Researcher: The target is cysteine dioxygenase from Lachnellula.

Target sequence: MKSYTSDPAHWSRFAHIDPSKQYTRNLVYSVPGVFNLLLLVWNPGKESPVHDHADAHCLMKIMKGSLVESRFAIPSRPGEQGPLLQTARKEFGSDQVTYMADVLGLHAISNPHPTEHAMSLHLYTPPNAALRGCNVYDMRNGEVRHVRQDMYDSVGGRVGM

Starting minibinder: MSEFEYIILMASDMFAELFKFAKDNGISEFDIDYLKRYAFDDDDDGDDKTRILLSLIYSIYEQ

In silico complex, binder last:
Amino acid sequence: MKSYTSDPAHWSRFAHIDPSKQYTRNLVYSVPGVFNLLLLVWNPGKESPVHDHADAHCLMKIMKGSLVESRFAIPSRPGEQGPLLQTARKEFGSDQVTYMADVLGLHAISNPHPTEHAMSLHLYTPPNAALRGCNVYDMRNGEVRHVRQDMYDSVGGRVGM
Amino acid sequence: MSEFEYIILMASDMFAELFKFAKDNGISEFDIDYLKRYAFDDDDDGDDKTRILLSLIYSIYEQ
């Protein structure tokens, strides 16, 4: 199968922008129990929290712009070992991919561009975070909290209620 | 092209990249039984579009 190259005509209808947020999560397609496919739209200069992946595979592909992935070790005693230990930092451009799972640690994603949005496509399989949530970590002190991941800014290109 | 054809392109590419990464790095087996069930179950209420997509994903996995 030939490599796919990002084409905005394929995904632009899913690309909802909300300036009040760091990024939007747009559910493109879902097969319950099998996978979720999301498009994330990153506002300029914004970032995700540091988070795990709820025992699931995550593949991220840059669809437009550039994103930085920062990786961190999972603390053995969250909140008791000080700031998270950063283990990697890498910039990804259009059509590049990166893989993450809990065996590799935690990550946060950021759009360092001062004025341009970035877009990334995310495959989660199995879709555990949508079912039971995932953990986010405070980079400064390593404290952990559990968050829901079953709410989207758009579903099938449709916003809100 | 229909919107679902675009979804096929994007989803199949993501799974192809995932399976390639797993193969190249010795990452353990995916549980493919649910792909088989959804793709090949004889279920009159099944979504034909989803079955087509899952069938394609399964064929990529087998390669």

Modeller: All structures and outcomes here are computed predictions, with no experimental confirmation.

Researcher: The first candidate is D13E. Binder D13 rests against target Y4, hydrogen-bonds to its backbone and forms a salt bridge with target K61. What does a longer acid do?

Modeller: It is predicted to weaken binding. Glutamate keeps the salt bridge but loses both interactions with target Y4. Aspartate probably has the length to serve both partners, so the starting design remains the incumbent.

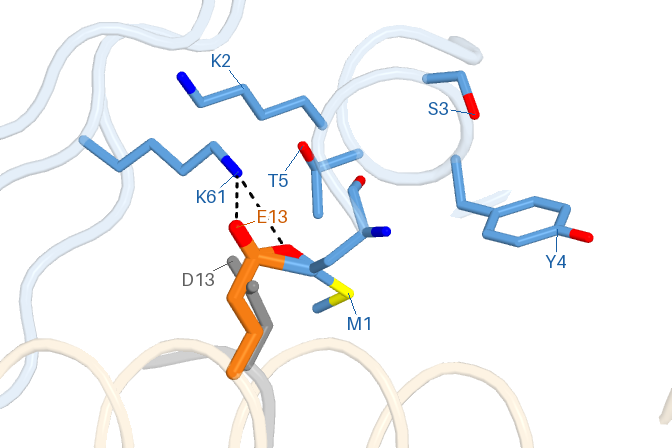
D13E near target Y4 and K61, with the old side chain gray, the new one orange and target residues blue. Dashes in these pictures mark polar contacts in a single prediction; the text counts only contacts that most of the models share.

Researcher: What about L9Q+E17K+L54S+I57F? Binder L9 touches target Y4, E17 meets target L59 and V97, L54 meets target V31, and I57 grazes target F35.

Modeller: Predicted binding is weaker. Although F57 reaches target V31, V34 and F35, S54 loses its contact, and K17 puts a positive charge near target K61. Repulsion may contribute, but the four swaps cannot be separated.

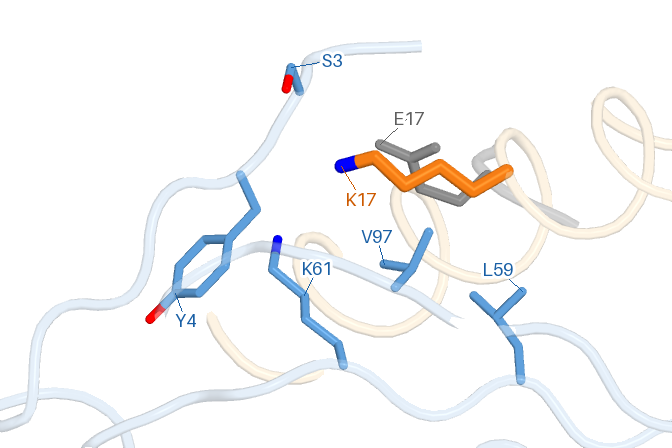
E17K beside target L59, K61 and V97.

Researcher: And E17H alone, at that same spot on target L59 and V97?

Modeller: Predicted binding is essentially unchanged, and E17 stays. Histidine keeps both contacts, suggesting that this position does not need a negative charge.

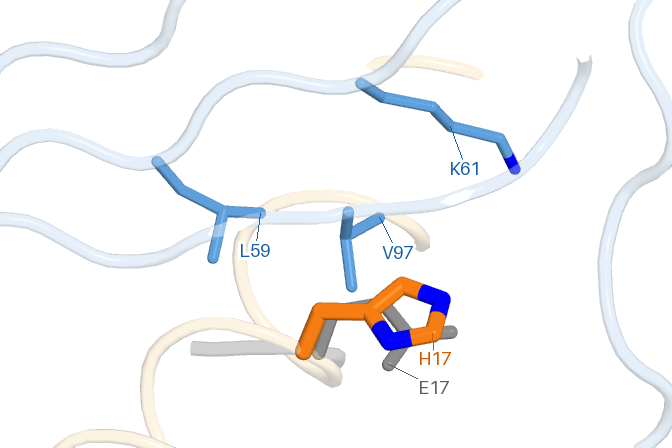
E17H with target L59, K61 and V97.

Researcher: Next is F21L+F30E+L35N+Y38L. Binder F21 lies against target Y99 and F30 against target H57. L35 and Y38 brush target V34, and Y38 also skims target P32.

Modeller: Together they are predicted to impair binding. L21 touches target V97 and Y99, and L38 meets target V34, but E30 and N35 have no stable partner. Losing hydrophobic surface may be the cost.

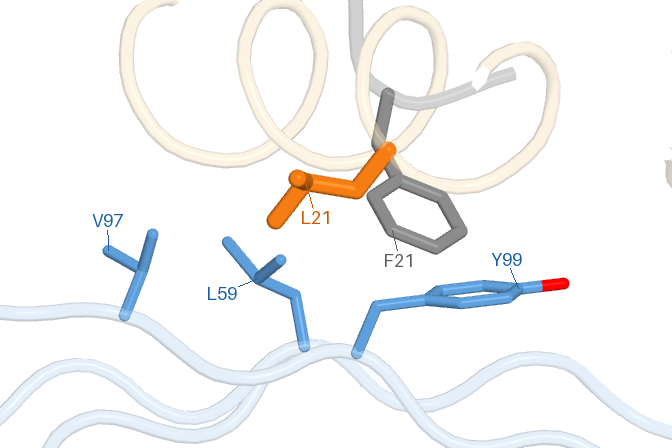
F21L near target L59, V97 and Y99.

Researcher: Binder I57 only grazes target F35. How does I57M fare?

Modeller: It is predicted to diminish binding. Methionine makes fuller contact with target F35, so the contacts do not explain the loss.

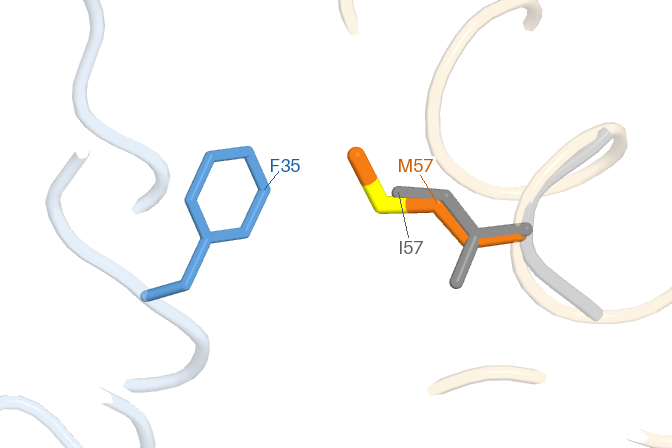
I57M next to target F35.

Researcher: What about S12H, where the serine has no lasting contact with the target?

Modeller: Predicted binding is weaker. Histidine finds no partner either, and the interface offers no clear reason.

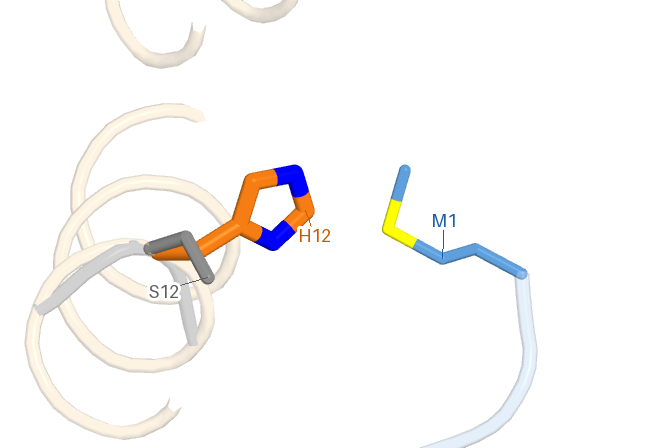
S12H with target M1.

Researcher: Binder F4 leans on target Y29. What happens with F4Y?

Modeller: The swap is predicted to weaken binding. The ring still meets target Y29; perhaps the added hydroxyl sheds water without gaining a hydrogen bond in return.

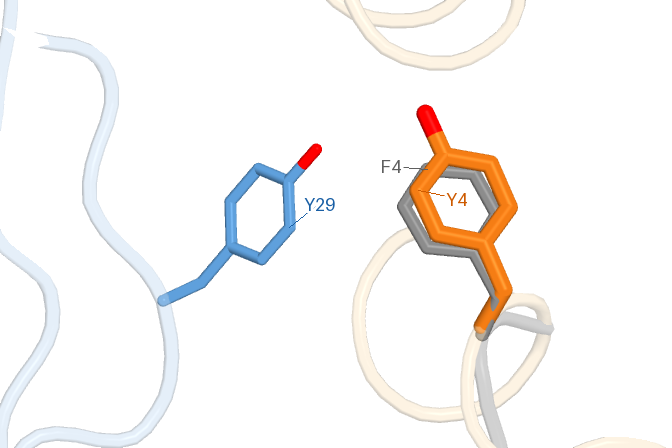
F4Y beside target Y29.

Researcher: D47W changes a binder loop residue that just skims target Y29. Does it matter?

Modeller: Predicted binding is about the same, so D47 stays. Tryptophan does not settle on the target, which probably leaves its large ring unused.

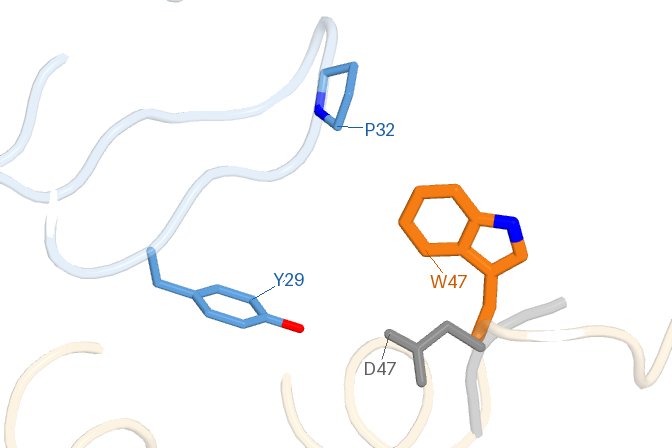
D47W near target Y29 and P32.

Researcher: In the binder's first helix, I7 contacts target F14 and Y29. What does I7F do?

Modeller: It is predicted to impair binding. F7 keeps only target Y29, while binder E3 loses its packing against target R13 and F14, and binder F4 leaves target Y29. The larger ring may displace its neighbours.

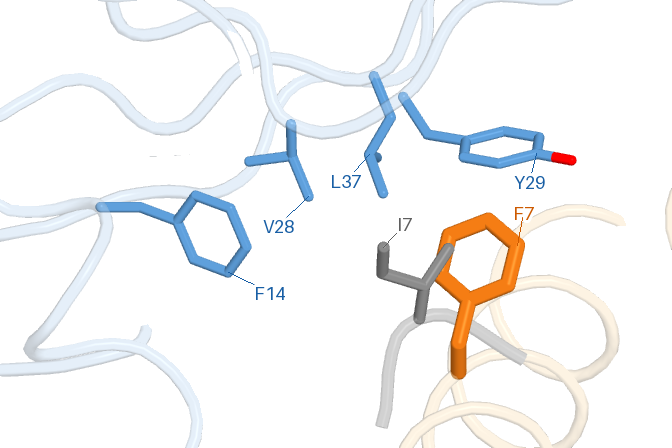
I7F among target F14, V28, Y29 and L37.

Researcher: Consider Y6I+A22F+Y38R+Y58E. Binder Y6 touches target H10, Y38 brushes target P32 and V34, and A22 and Y58 have no regular partners.

Modeller: This candidate is predicted to strengthen binding and becomes the incumbent. I6 retains target H10, and E58 stays off the interface. F22 reaches the rings of target H57 and Y99, while R38 lies along target V34 and hydrogen-bonds to the backbone of target P32. Both the aromatic packing and the hydrogen bond could help, though neither is isolated.

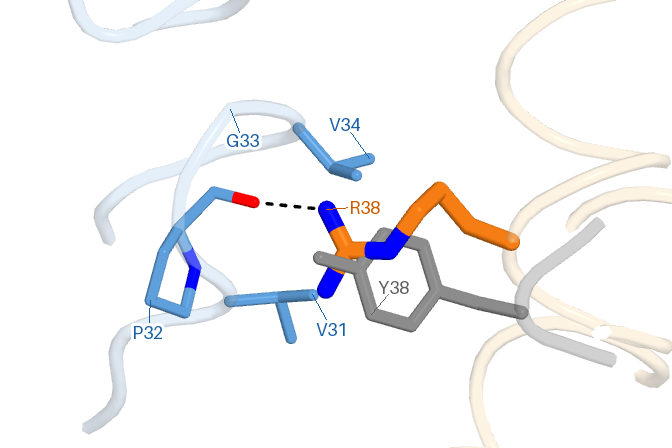
Y38R alongside target V31, P32, G33 and V34.

Researcher: From there, what about I7L+F22Y+I27V+D47N? Binder I7 now touches target Y29, F22 meets target H57 and Y99, I27 meets target Y99, and D47 grazes target Y29.

Modeller: Predicted binding is much weaker. L7 adds target F14 and V28, but Y22 and V27 both lose target Y99, and N47 has no partner. Uncovering that tyrosine is one plausible cause.

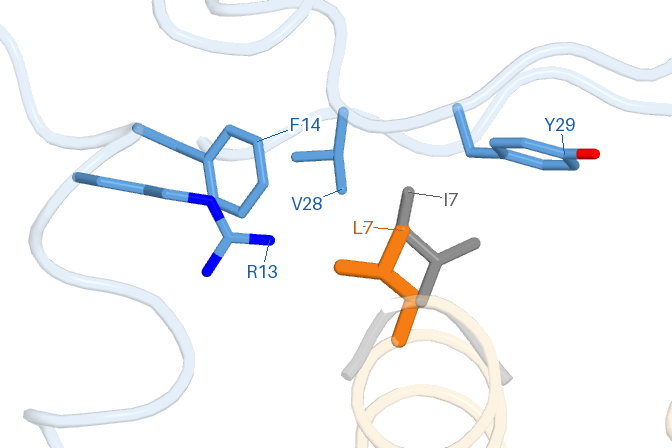
I7L near target R13, F14, V28 and Y29.

Researcher: Binder M14 nestles against target strand residues L59, M60, K61, L121, H122 and L123. How does M14L compare?

Modeller: Predicted binding hardly changes, and M14 is retained. Leucine keeps all those partners except target M60, so a similarly sized hydrophobic side chain seems adequate.

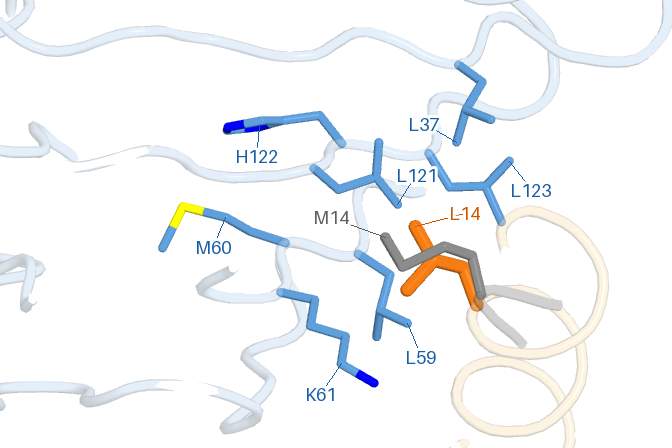
M14L among target L59, M60, K61, L121, H122 and L123.

Researcher: In the binder's third helix, L53 sits against target Y29 and F35. What about L53K?

Modeller: It is predicted to diminish binding sharply. Lysine touches target Y29 and V31 and hydrogen-bonds to the former, but loses target F35. That bond probably cannot repay the cost of placing a charge in a hydrophobic patch.

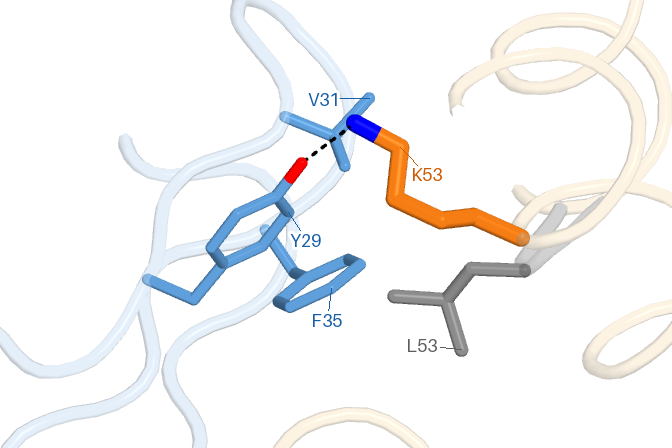
L53K beside target Y29, V31 and F35.

Researcher: Nearby, binder S55 makes no persistent target contact. What does S55R do?

Modeller: It is predicted to boost binding, giving a new incumbent. Arginine makes no persistent contact either, so the interface does not explain the gain. Its greater helix propensity, or its positive charge on an acidic binder, might help.

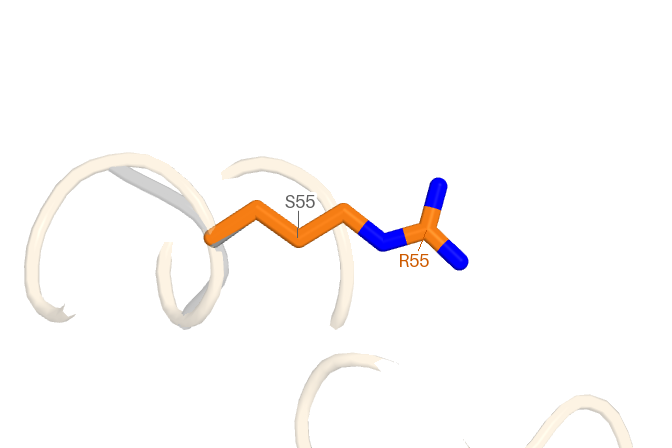
S55R on the binder, with no target residue close enough to draw.

Researcher: Next is F4T+F15M+F21L+L54V. Binder F4, F21 and L54 touch target Y29, Y99 and V31, respectively, while F15 meets target F35, L123 and T125.

Modeller: Predicted binding is far weaker. T4 and V54 lose their contacts, M15 gives up target T125, and L21 keeps target Y99. Shrinking several hydrophobic side chains at once probably loosens the fit.

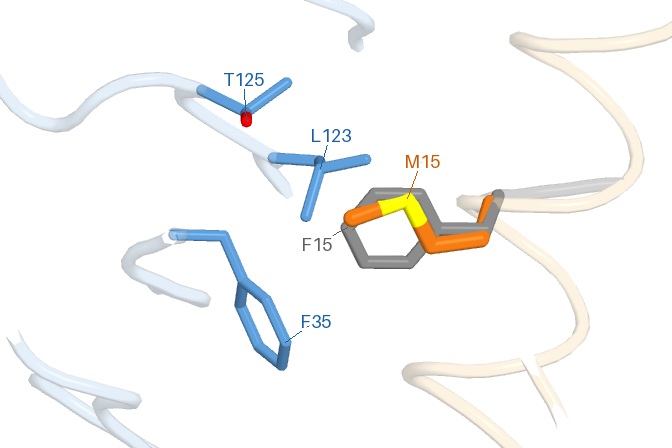
F15M with target F35, L123 and T125.

Researcher: And L9Y+F21L+E29K+L53Q? Binder L9 touches target Y4, F21 touches target Y99, E29 has a backbone hydrogen bond with target H57, and L53 meets target Y29 and F35.

Modeller: The combination is predicted to impair binding severely. Y9 and L21 keep their partners, but K29 loses its bond. Q53 hydrogen-bonds to target Y29 and touches target V31 while leaving target F35. This echoes L53K, suggesting that polarity suits position 53 poorly, though the other swaps may contribute.

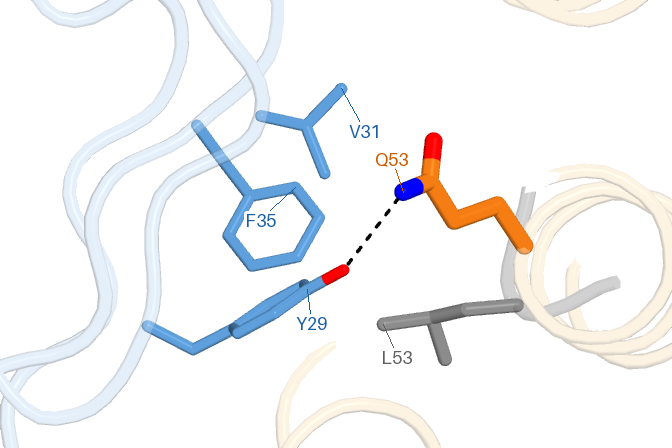
L53Q near target Y29, V31 and F35.

Researcher: What about E3L+L9F+L18V+L54Q? Binder E3 touches target R13 and F14, forming a salt bridge with the arginine. L9 meets target Y4, L18 meets target L59 and Y99, and L54 meets target V31.

Modeller: It is predicted to weaken binding greatly. F9 keeps its contact, but L3 cannot form the salt bridge, V18 loses target Y99, and Q54 loses target V31. Binder I27 also leaves target Y99. These losses probably add up.

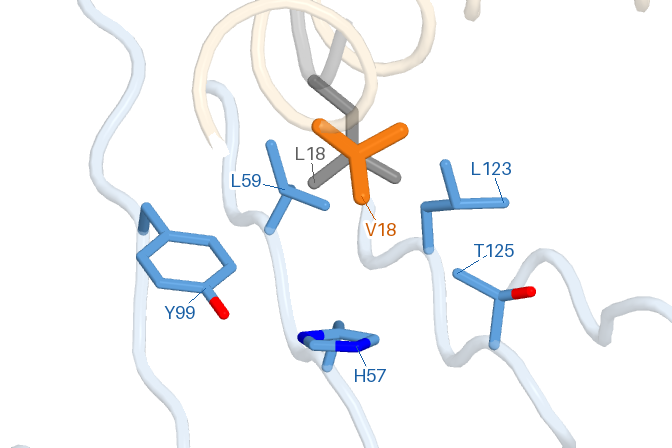
L18V among target H57, L59, Y99, L123 and T125.

Researcher: How does M14L fare with R55 present? Binder M14 still contacts target L59 through K61 and L121 through L123.

Modeller: Predicted binding is again about level, so methionine stays. Leucine once more gives up only target M60, consistent with either side chain fitting this site.

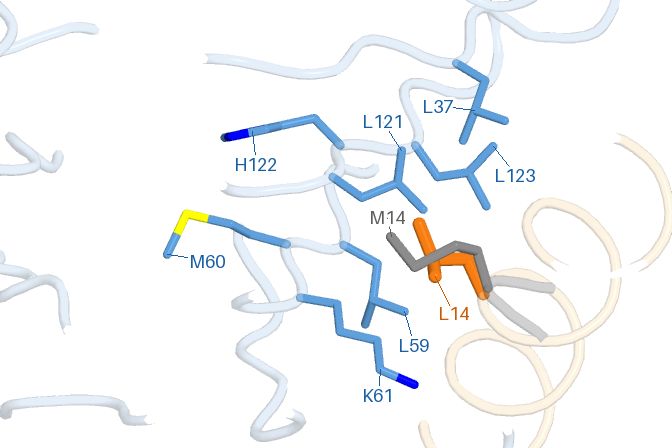
M14L beside target L59, M60, K61, L121, H122 and L123.

Researcher: Which design is best overall?

Modeller: The one carrying Y6I+A22F+Y38R+S55R+Y58E, whose predicted binding is much stronger than the starting design's.

Its sequence is: MSEFEIIILMASDMFAELFKFFKDNGISEFDIDYLKRRAFDDDDDGDDKTRILLRLIESIYEQ

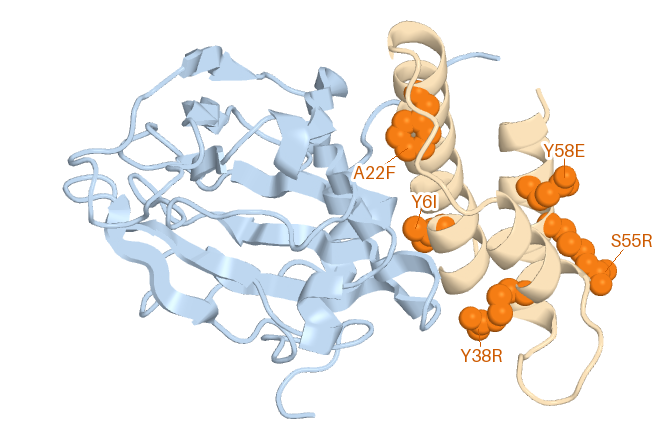
The final complex, with the target pale blue, the binder pale orange and side chains that differ from the start as orange spheres.

Researcher: What does this target want from a binder?

Modeller: The predictions favor broad hydrophobic coverage of its strands. At the centre, binder M10, M14 and F15 cover the area around target L121 and L123, with leucine tolerated at 14. On one side, binder L18, F21, F22 and I27 surround target Y99. On the other, binder F4, I7, L53, L54 and I57 cover target Y29, V31 and F35. The strongest single-swap evidence is for keeping leucine at 53 over a charged residue.

Polar contacts flank this surface. Aspartate is favored over glutamate at binder position 13, where it links target Y4 and K61. Binder E3 pairs with target R13, and binder R38 bonds to the backbone of target P32, though neither is tested alone. Away from the interface, arginine is favored over serine at 55.

The predictions disfavor phenylalanine at binder position 7, tyrosine at 4, histidine at 12 and methionine at 57. Less certainly, because the swaps come in groups, they argue against putting lysine near target K61, replacing binder L54 with something smaller or polar, and thinning the cover on target Y99.